# Mutating a minibinder against CutA

The target is the divalent-cation tolerance protein CutA from Enterobacterales.

Target sequence: MTATQAVVVLCTAPDEASAQELAAFVLGEKLAACATLIPGATSLYYWEGKLEQEYEVQMILKTDTPHLDALMATLKQHHPYKTPEILALPVAHGDSEYLSWLYASLR

Starting binder sequence: SRERLLKEIRRLEKKITRAYESIGRQRQTIAATGDPEKIELFSYAIELTQANIVELKAELAEVEAALQ

The two are predicted to dock like this:
Amino acid sequence: MTATQAVVVLCTAPDEASAQELAAFVLGEKLAACATLIPGATSLYYWEGKLEQEYEVQMILKTDTPHLDALMATLKQHHPYKTPEILALPVAHGDSEYLSWLYASLR
Amino acid sequence: SRERLLKEIRRLEKKITRAYESIGRQRQTIAATGDPEKIELFSYAIELTQANIVELKAELAEVEAALQ
Repeated sequence: MTATQAVVVLCTAPDEASAQELAAFVLGEKLAACATLIPGATSLYYWEGKLEQEYEVQMILKTDTPHLDALMATLKQHHPYKTPEILALPVAHGDSEYLSWLYASLR
Repeated sequence: SRERLLKEIRRLEKKITRAYESIGRQRQTIAATGDPEKIELFSYAIELTQANIVELKAELAEVEAALQ
């Protein structure tokens, strides 16, 4: 089986407004084919030895390998956090018709 | 508790402030571009953010009423 050129990018935003603005930037520059925004995330983590809790929006972005670096740079540039969560997950397999749509959306 | 409600008020006020600031930046983006697709996209994002502000203000009012 051959890996796809598709990449899913996970990015967490502090609120719906930030997520909507980030999505508009990356869609407008055709760096992502799709931005799914999931409000209501609770993030738990340790920071300087203390347990922190934040209410955030989970962003799921779909792109391909040729646009990945520019997508991540654009997210970081416009993100309100200094060190935002931006993680790229390669797509091993996907529905062929969906992948065709994804690649076409980026052209 | 009263302390918990005051913390929630501050959280909601911060979200509302960020939403207005986001709208301002998006309007600047619209003014700077000649691309009609970007204008439509950012205009739609502003509409969504404005709807979120209405919901946040309603939630703020409910929390403020609970302090009464």

All structures and binding changes described here are computed by a model, not measured.

## Trial 1: Ala45Val

With Ala45Val, the modelled interaction gets stronger. Alanine at this position in the binder's second helix only grazes target Gln20 and Ala24, whereas valine rests against both. Its extra methyl groups probably fill a small gap, outweighing the loss of a hydrogen bond from binder Asn52 to target Glu16. This variant becomes the parent, the best design so far, on which further mutations are made.

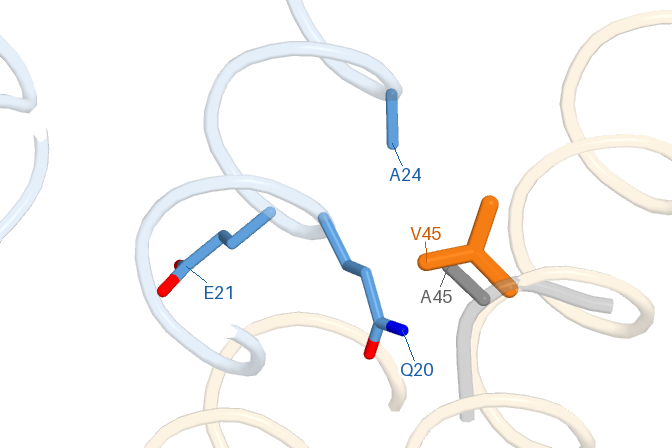
Binder Ala45Val with the old side chain in gray, the new one in orange, and target Gln20, Glu21 and Ala24 in blue. Dashes in these pictures mark polar contacts in a single prediction; the text goes by what most predictions agree on, which may be fewer bonds.

## Trial 2: Arg18His and Gln26Phe

Together, Arg18His and Gln26Phe are predicted to diminish binding sharply. In the binder's first helix, Arg18 forms a salt bridge with target Asp15, but the shorter, mostly neutral histidine finds no lasting partner. Binder Phe26 leans on target Glu21, as the glutamine does. The lost salt bridge is a plausible cause, although the pairing prevents blaming either mutation alone.

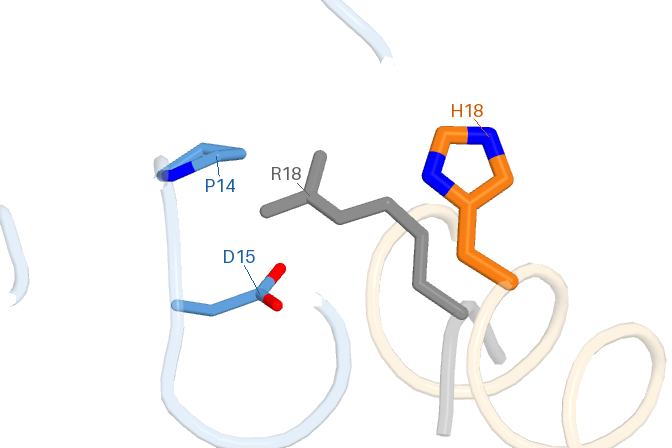
Binder Arg18His beside target Pro14 and Asp15.

## Trial 3: Lys38Asn

Lys38Asn leaves predicted binding essentially unchanged. The asparagine, in the second helix, keeps the contact with target Gly28 but gives up lysine's salt bridge to target Glu29. That charge pair seems to contribute little, as is common where water competes for both partners. The parent keeps Lys38.

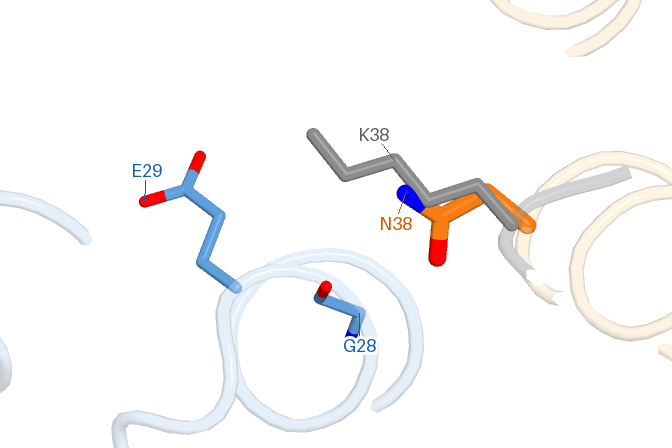
Binder Lys38Asn with target Gly28 and Glu29.

## Trial 4: Val45Arg

The Val45Arg variant is expected to be a far weaker binder. Valine fits against target Gln20 and Ala24, but with arginine the model cannot place the binder reliably, so there are no new contacts to interpret. A space that favors valine over alanine may still be much too small for a long, charged side chain.

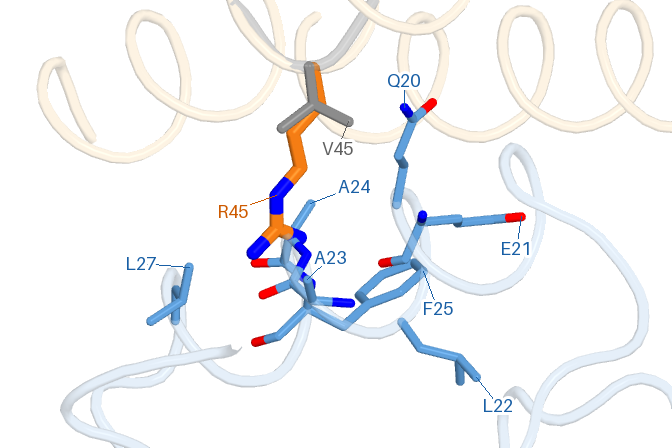
Binder Val45Arg, overlaid on the parent's pose, near target Gln20, Glu21, Ala24, Phe25 and Leu27.

## Trial 5: Ser22Asp

Ser22Asp underperforms heavily in silico. The parent's serine, in the first helix, hydrogen bonds to target Glu21, while the variant has no dependable docked arrangement. Aspartate replaces a hydrogen bond donor with a negative charge, which would likely repel that glutamate.

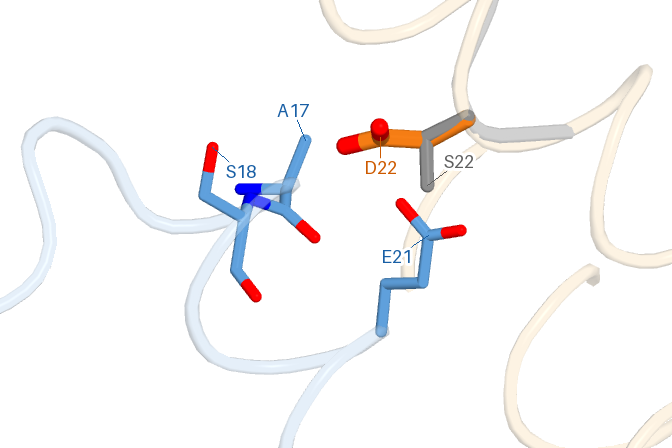
Binder Ser22Asp, superimposed on the parent's pose, with target Ala17, Ser18 and Glu21.

## Trial 6: Leu41Ala

With Leu41Ala, the design is predicted to bind much worse. Leucine reaches from the second helix to target Ala24 and Leu27, and once it is trimmed to a methyl group, the binder's placement becomes uncertain. This suggests that Leu41 is a hydrophobic anchor, shielding a nonpolar patch of the target from water.

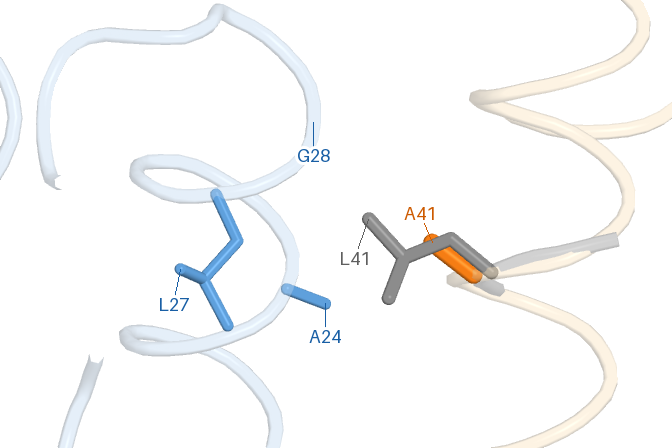
Binder Leu41Ala opposite target Ala24, Leu27 and Gly28.

## Trial 7: Ser22Thr

Ser22Thr makes the modelled interaction weaker. Threonine touches target Ala17 and Glu21 but loses serine's hydrogen bond to the glutamate. Elsewhere, binder Glu37 loses its salt bridge to target Lys30, and binder Lys38 and Val45 lose contact with target Gly28 and Ala24, respectively. The added methyl group may turn the hydroxyl away and nudge the whole binder out of position.

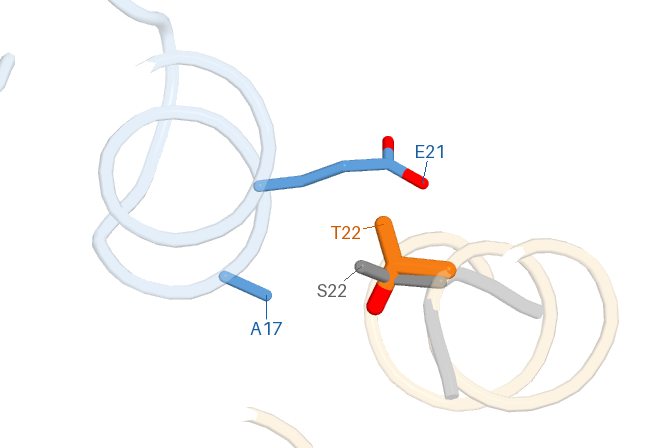
Binder Ser22Thr next to target Ala17 and Glu21.

## Trial 8: Gln26Lys

Gln26Lys is predicted to diminish binding. Like glutamine, lysine lies against target Glu21, and no salt bridge appears despite their opposite charges. Binder Asn52 regains its hydrogen bond to target Glu16, while binder Lys15 loses contact with target Asp15. These mixed changes do not clearly explain the decline.

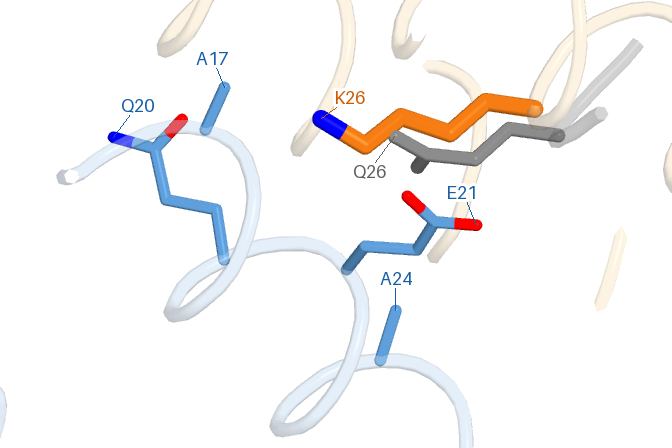
Binder Gln26Lys with target Ala17, Gln20, Glu21 and Ala24.

## Trial 9: Lys15Tyr and Gln26Met

The combination of Lys15Tyr and Gln26Met outperforms the parent in silico. Both first-helix positions keep their partners, with binder Tyr15 against target Asp15 and binder Met26 against target Glu21. Flexible, nonpolar methionine may suit the carbon stem of the glutamate, but the contacts do not reveal which mutation helps. Both are carried into the new parent, alongside Val45.

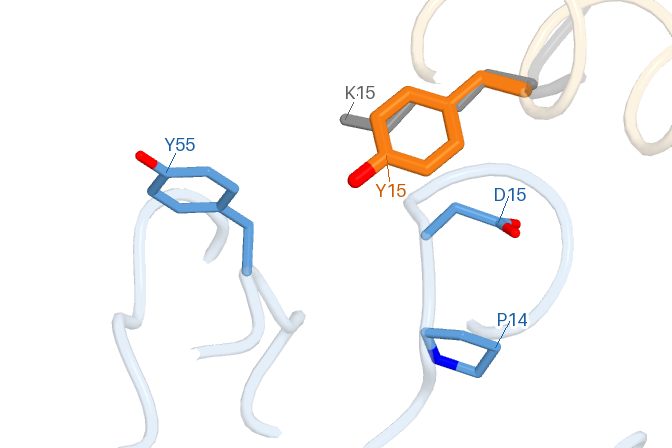
Binder Lys15Tyr near target Pro14, Asp15 and Tyr55.

## Trial 10: Ser22Phe and Phe42Met

A design carrying Ser22Phe and Phe42Met is expected to be a much weaker binder. In the parent, Ser22 hydrogen bonds to target Glu21, and Phe42, in the second helix, covers target Ala24 and Phe25. The model finds no convincing way to dock the variant. Crowding at binder position 22, loss of the ring at position 42, or both could be responsible.

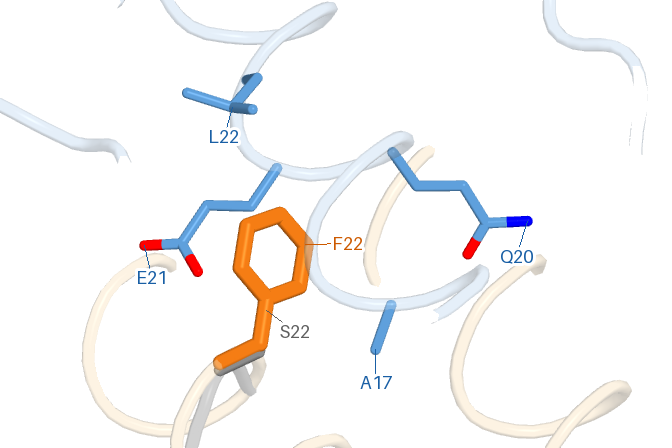
Binder Ser22Phe, laid over the parent's pose, with target Ala17, Gln20, Glu21 and Leu22.

## Trial 11: Tyr15Ala

Tyr15Ala is predicted to boost binding. Alanine still touches target Asp15, so that contact does not need the ring. Binder Ser22 now nestles against target Glu21 as well as hydrogen bonding to it, and binder Leu48 gains contact with target Gln20. Removing bulk perhaps lets both helices settle more closely. The parent now carries Ala15, Met26 and Val45.

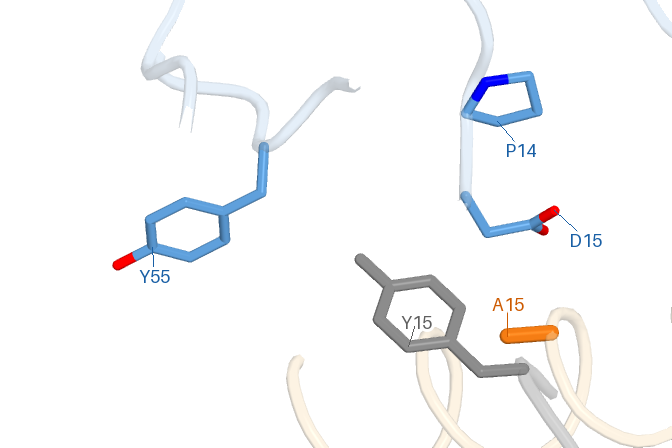
Binder Tyr15Ala beside target Pro14, Asp15 and Tyr55.

## Trial 12: Ser22Glu

The modelled interaction gets far weaker with Ser22Glu. The new side chain touches target Ala17 and Glu21 and hydrogen bonds to target Ser18, including its backbone. However, it loses serine's hydrogen bond to target Glu21 and brings a negative charge close to both that residue and target Asp15. Repulsion probably outweighs the added contacts, consistent with the aspartate result.

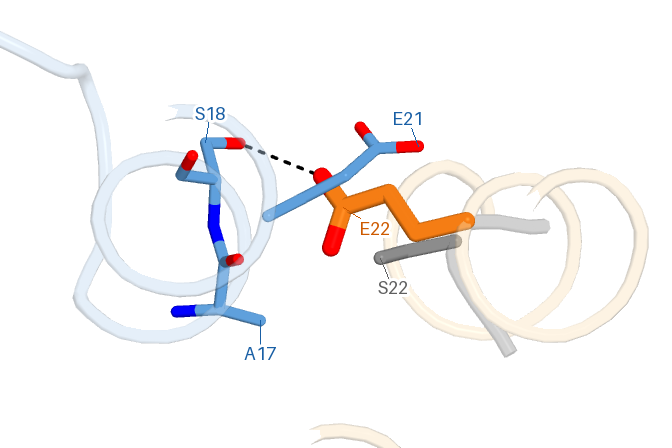
Binder Ser22Glu among target Ala17, Ser18 and Glu21.

## Trial 13: Asn52Arg

The Asn52Arg variant is predicted to bind worse. This second-helix position trades a hydrogen bond to target Gln20 for close contact and a salt bridge with target Glu16. The exchange looks attractive, but immobilizing a flexible arginine and stripping water from it may cost more than the charge pair returns.

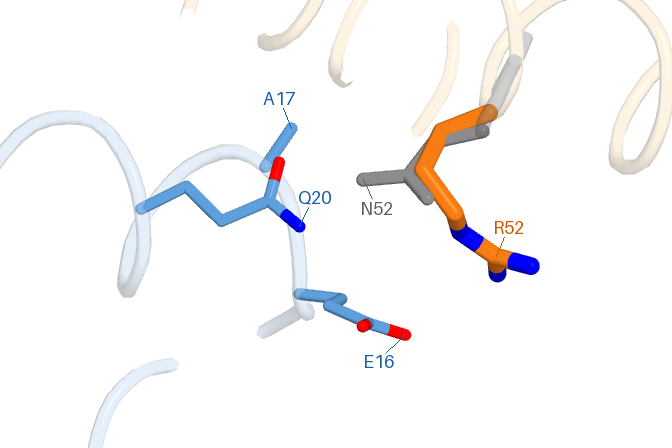
Binder Asn52Arg with target Glu16, Ala17 and Gln20.

## Trial 14: Glu8Met

Glu8Met performs about as well as the parent in silico. Neither glutamate nor methionine makes a persistent contact with the target from this spot early in the first helix, which probably explains why removing the charge matters so little. The mutation is not kept.

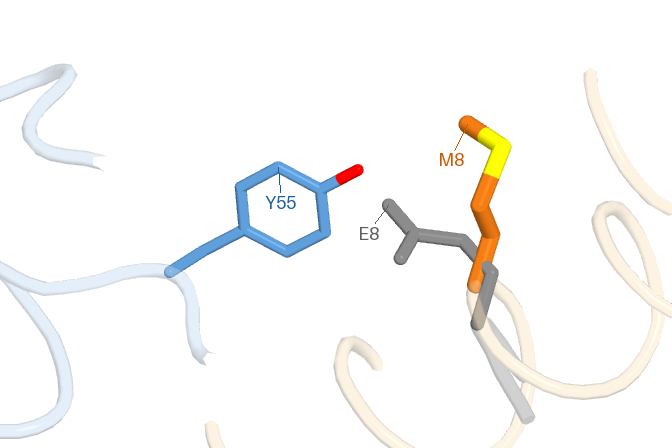
Binder Glu8Met shown with target Tyr55.

## Trial 15: Lys38Tyr and Thr49Lys

Pairing Lys38Tyr with Thr49Lys is predicted to diminish binding greatly. In the parent's second helix, Lys38 contacts target Gly28 and Glu29, while Thr49 only brushes target Ala17 and Gln20. The variant's position on the target is unresolved. Since asparagine is tolerated at binder position 38, crowding by Lys49 is a reasonable suspicion, but the bulky tyrosine could also be at fault.

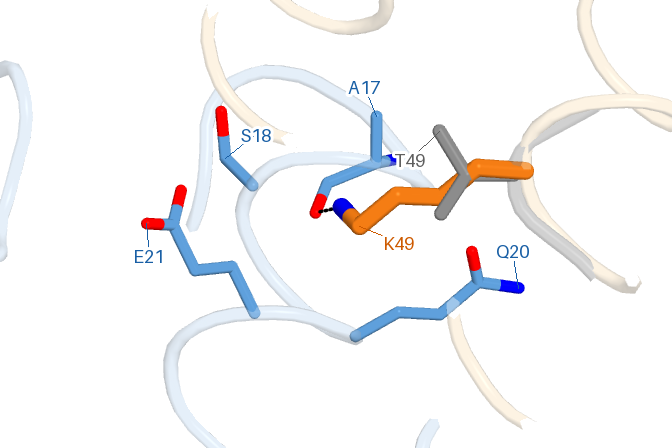
Binder Thr49Lys near target Ala17, Ser18, Gln20 and Glu21.

## Trial 16: Phe42Leu

Phe42Leu is expected to give a weaker binder. Phenylalanine lies against target Ala24 and Phe25, whereas leucine scarcely reaches the former and loses the latter. Binder Thr29 picks up a contact with target Phe25, apparently without making up the difference. The site seems to reward the reach and flat face of an aromatic ring beyond hydrophobicity alone.

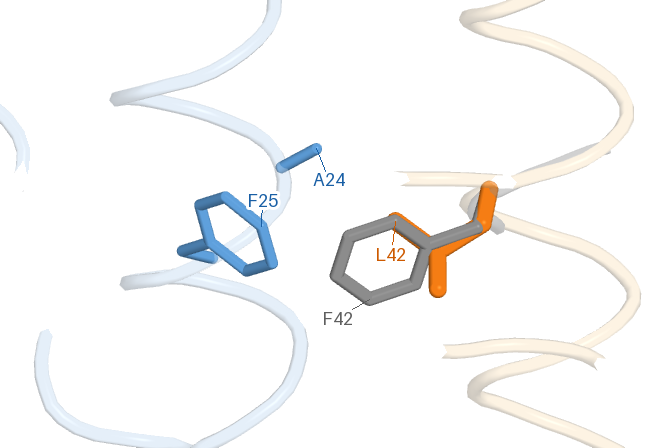
Binder Phe42Leu opposite target Ala24 and Phe25.

## Trial 17: Arg18His and Asn52Arg

Arg18His with Asn52Arg underperforms by a wide margin in silico. Histidine hydrogen bonds to target Asp15, replacing arginine's salt bridge and its contact with target Pro14. Binder Arg52 again trades target Gln20 for Glu16. Binder Ala15, Ser22 and Leu48 lose their close fit with target Asp15, Glu21 and Gln20, respectively, though binder Arg25 gains one with Glu21. Asn52Arg alone costs less on this same parent, so losing Arg18 appears to add harm.

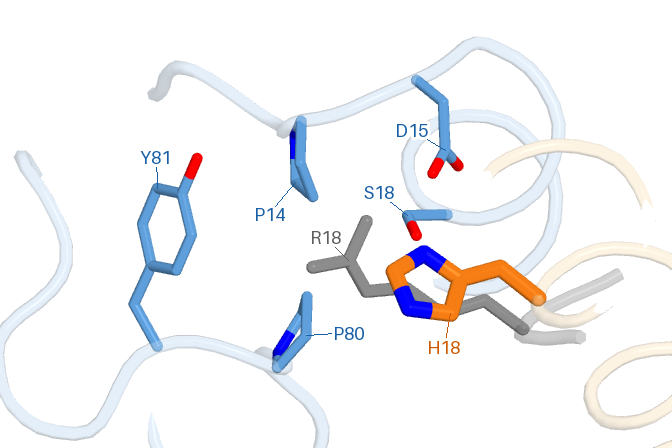
Binder Arg18His with target Pro14, Asp15, Ser18, Pro80 and Tyr81.

## Trial 18: Leu41Asn

Leu41Asn makes the modelled interaction much weaker. Asparagine is close to leucine in size, yet it loses target Ala24 and Leu27 and finds no stable contact in their place. Its polar amide probably prefers water to this patch. Taken with the alanine result, this suggests the position needs both bulk and hydrophobicity.

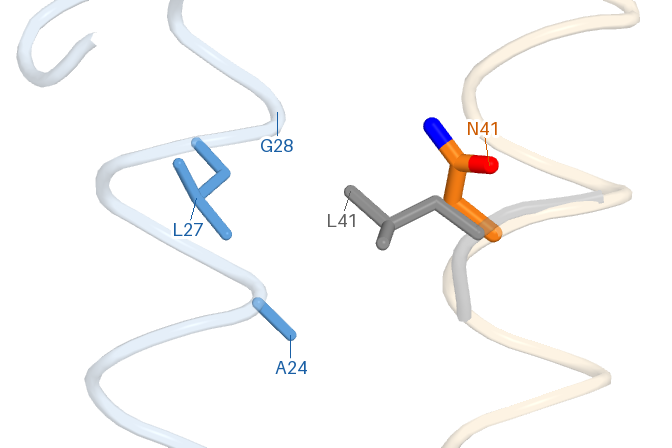
Binder Leu41Asn beside target Ala24, Leu27 and Gly28.

## The final design and what CutA wants from a binder

The best design overall comes from trial 11 and differs from the start by Lys15Ala, Gln26Met and Ala45Val. It is predicted to bind far better than the starting design, and its interface is modelled with confidence.

Final binder sequence: SRERLLKEIRRLEKAITRAYESIGRMRQTIAATGDPEKIELFSYVIELTQANIVELKAELAEVEAALQ

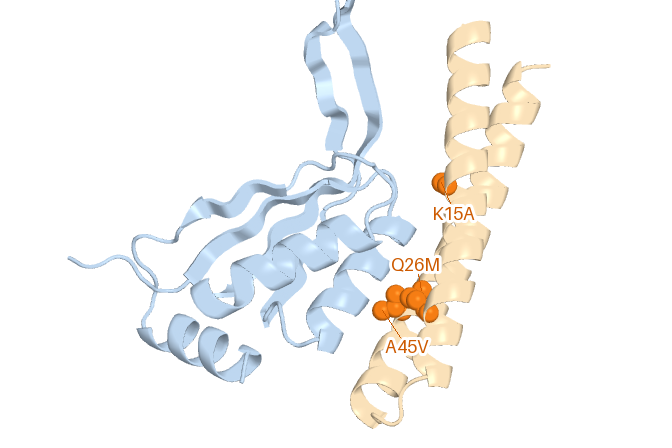
The whole final complex, with the target in pale blue, the binder in pale orange and the side chains that differ from the start as orange spheres.

The predictions favor a second helix that presents nonpolar side chains around target Ala24, Phe25 and Leu27: leucine at binder position 41, an aromatic ring at 42 and a compact valine at 45. Farther along, they prefer binder Asn52, hydrogen bonded to target Gln20, over arginine.

On the first helix, they favor a small hydrogen bond donor, Ser22, facing target Glu21, and most likely Arg18 paired with target Asp15. Alanine is preferred to tyrosine at binder position 15, and methionine fits at 26, though its own contribution is not isolated. The charges at binder positions 8 and 38 appear dispensable.

The changes to avoid, by these predictions, are an acidic or larger side chain at binder position 22, a small or polar one at 41, and arginine at 45. Adding positive charge at 26 or 52 is also disfavored, even with a target glutamate close by.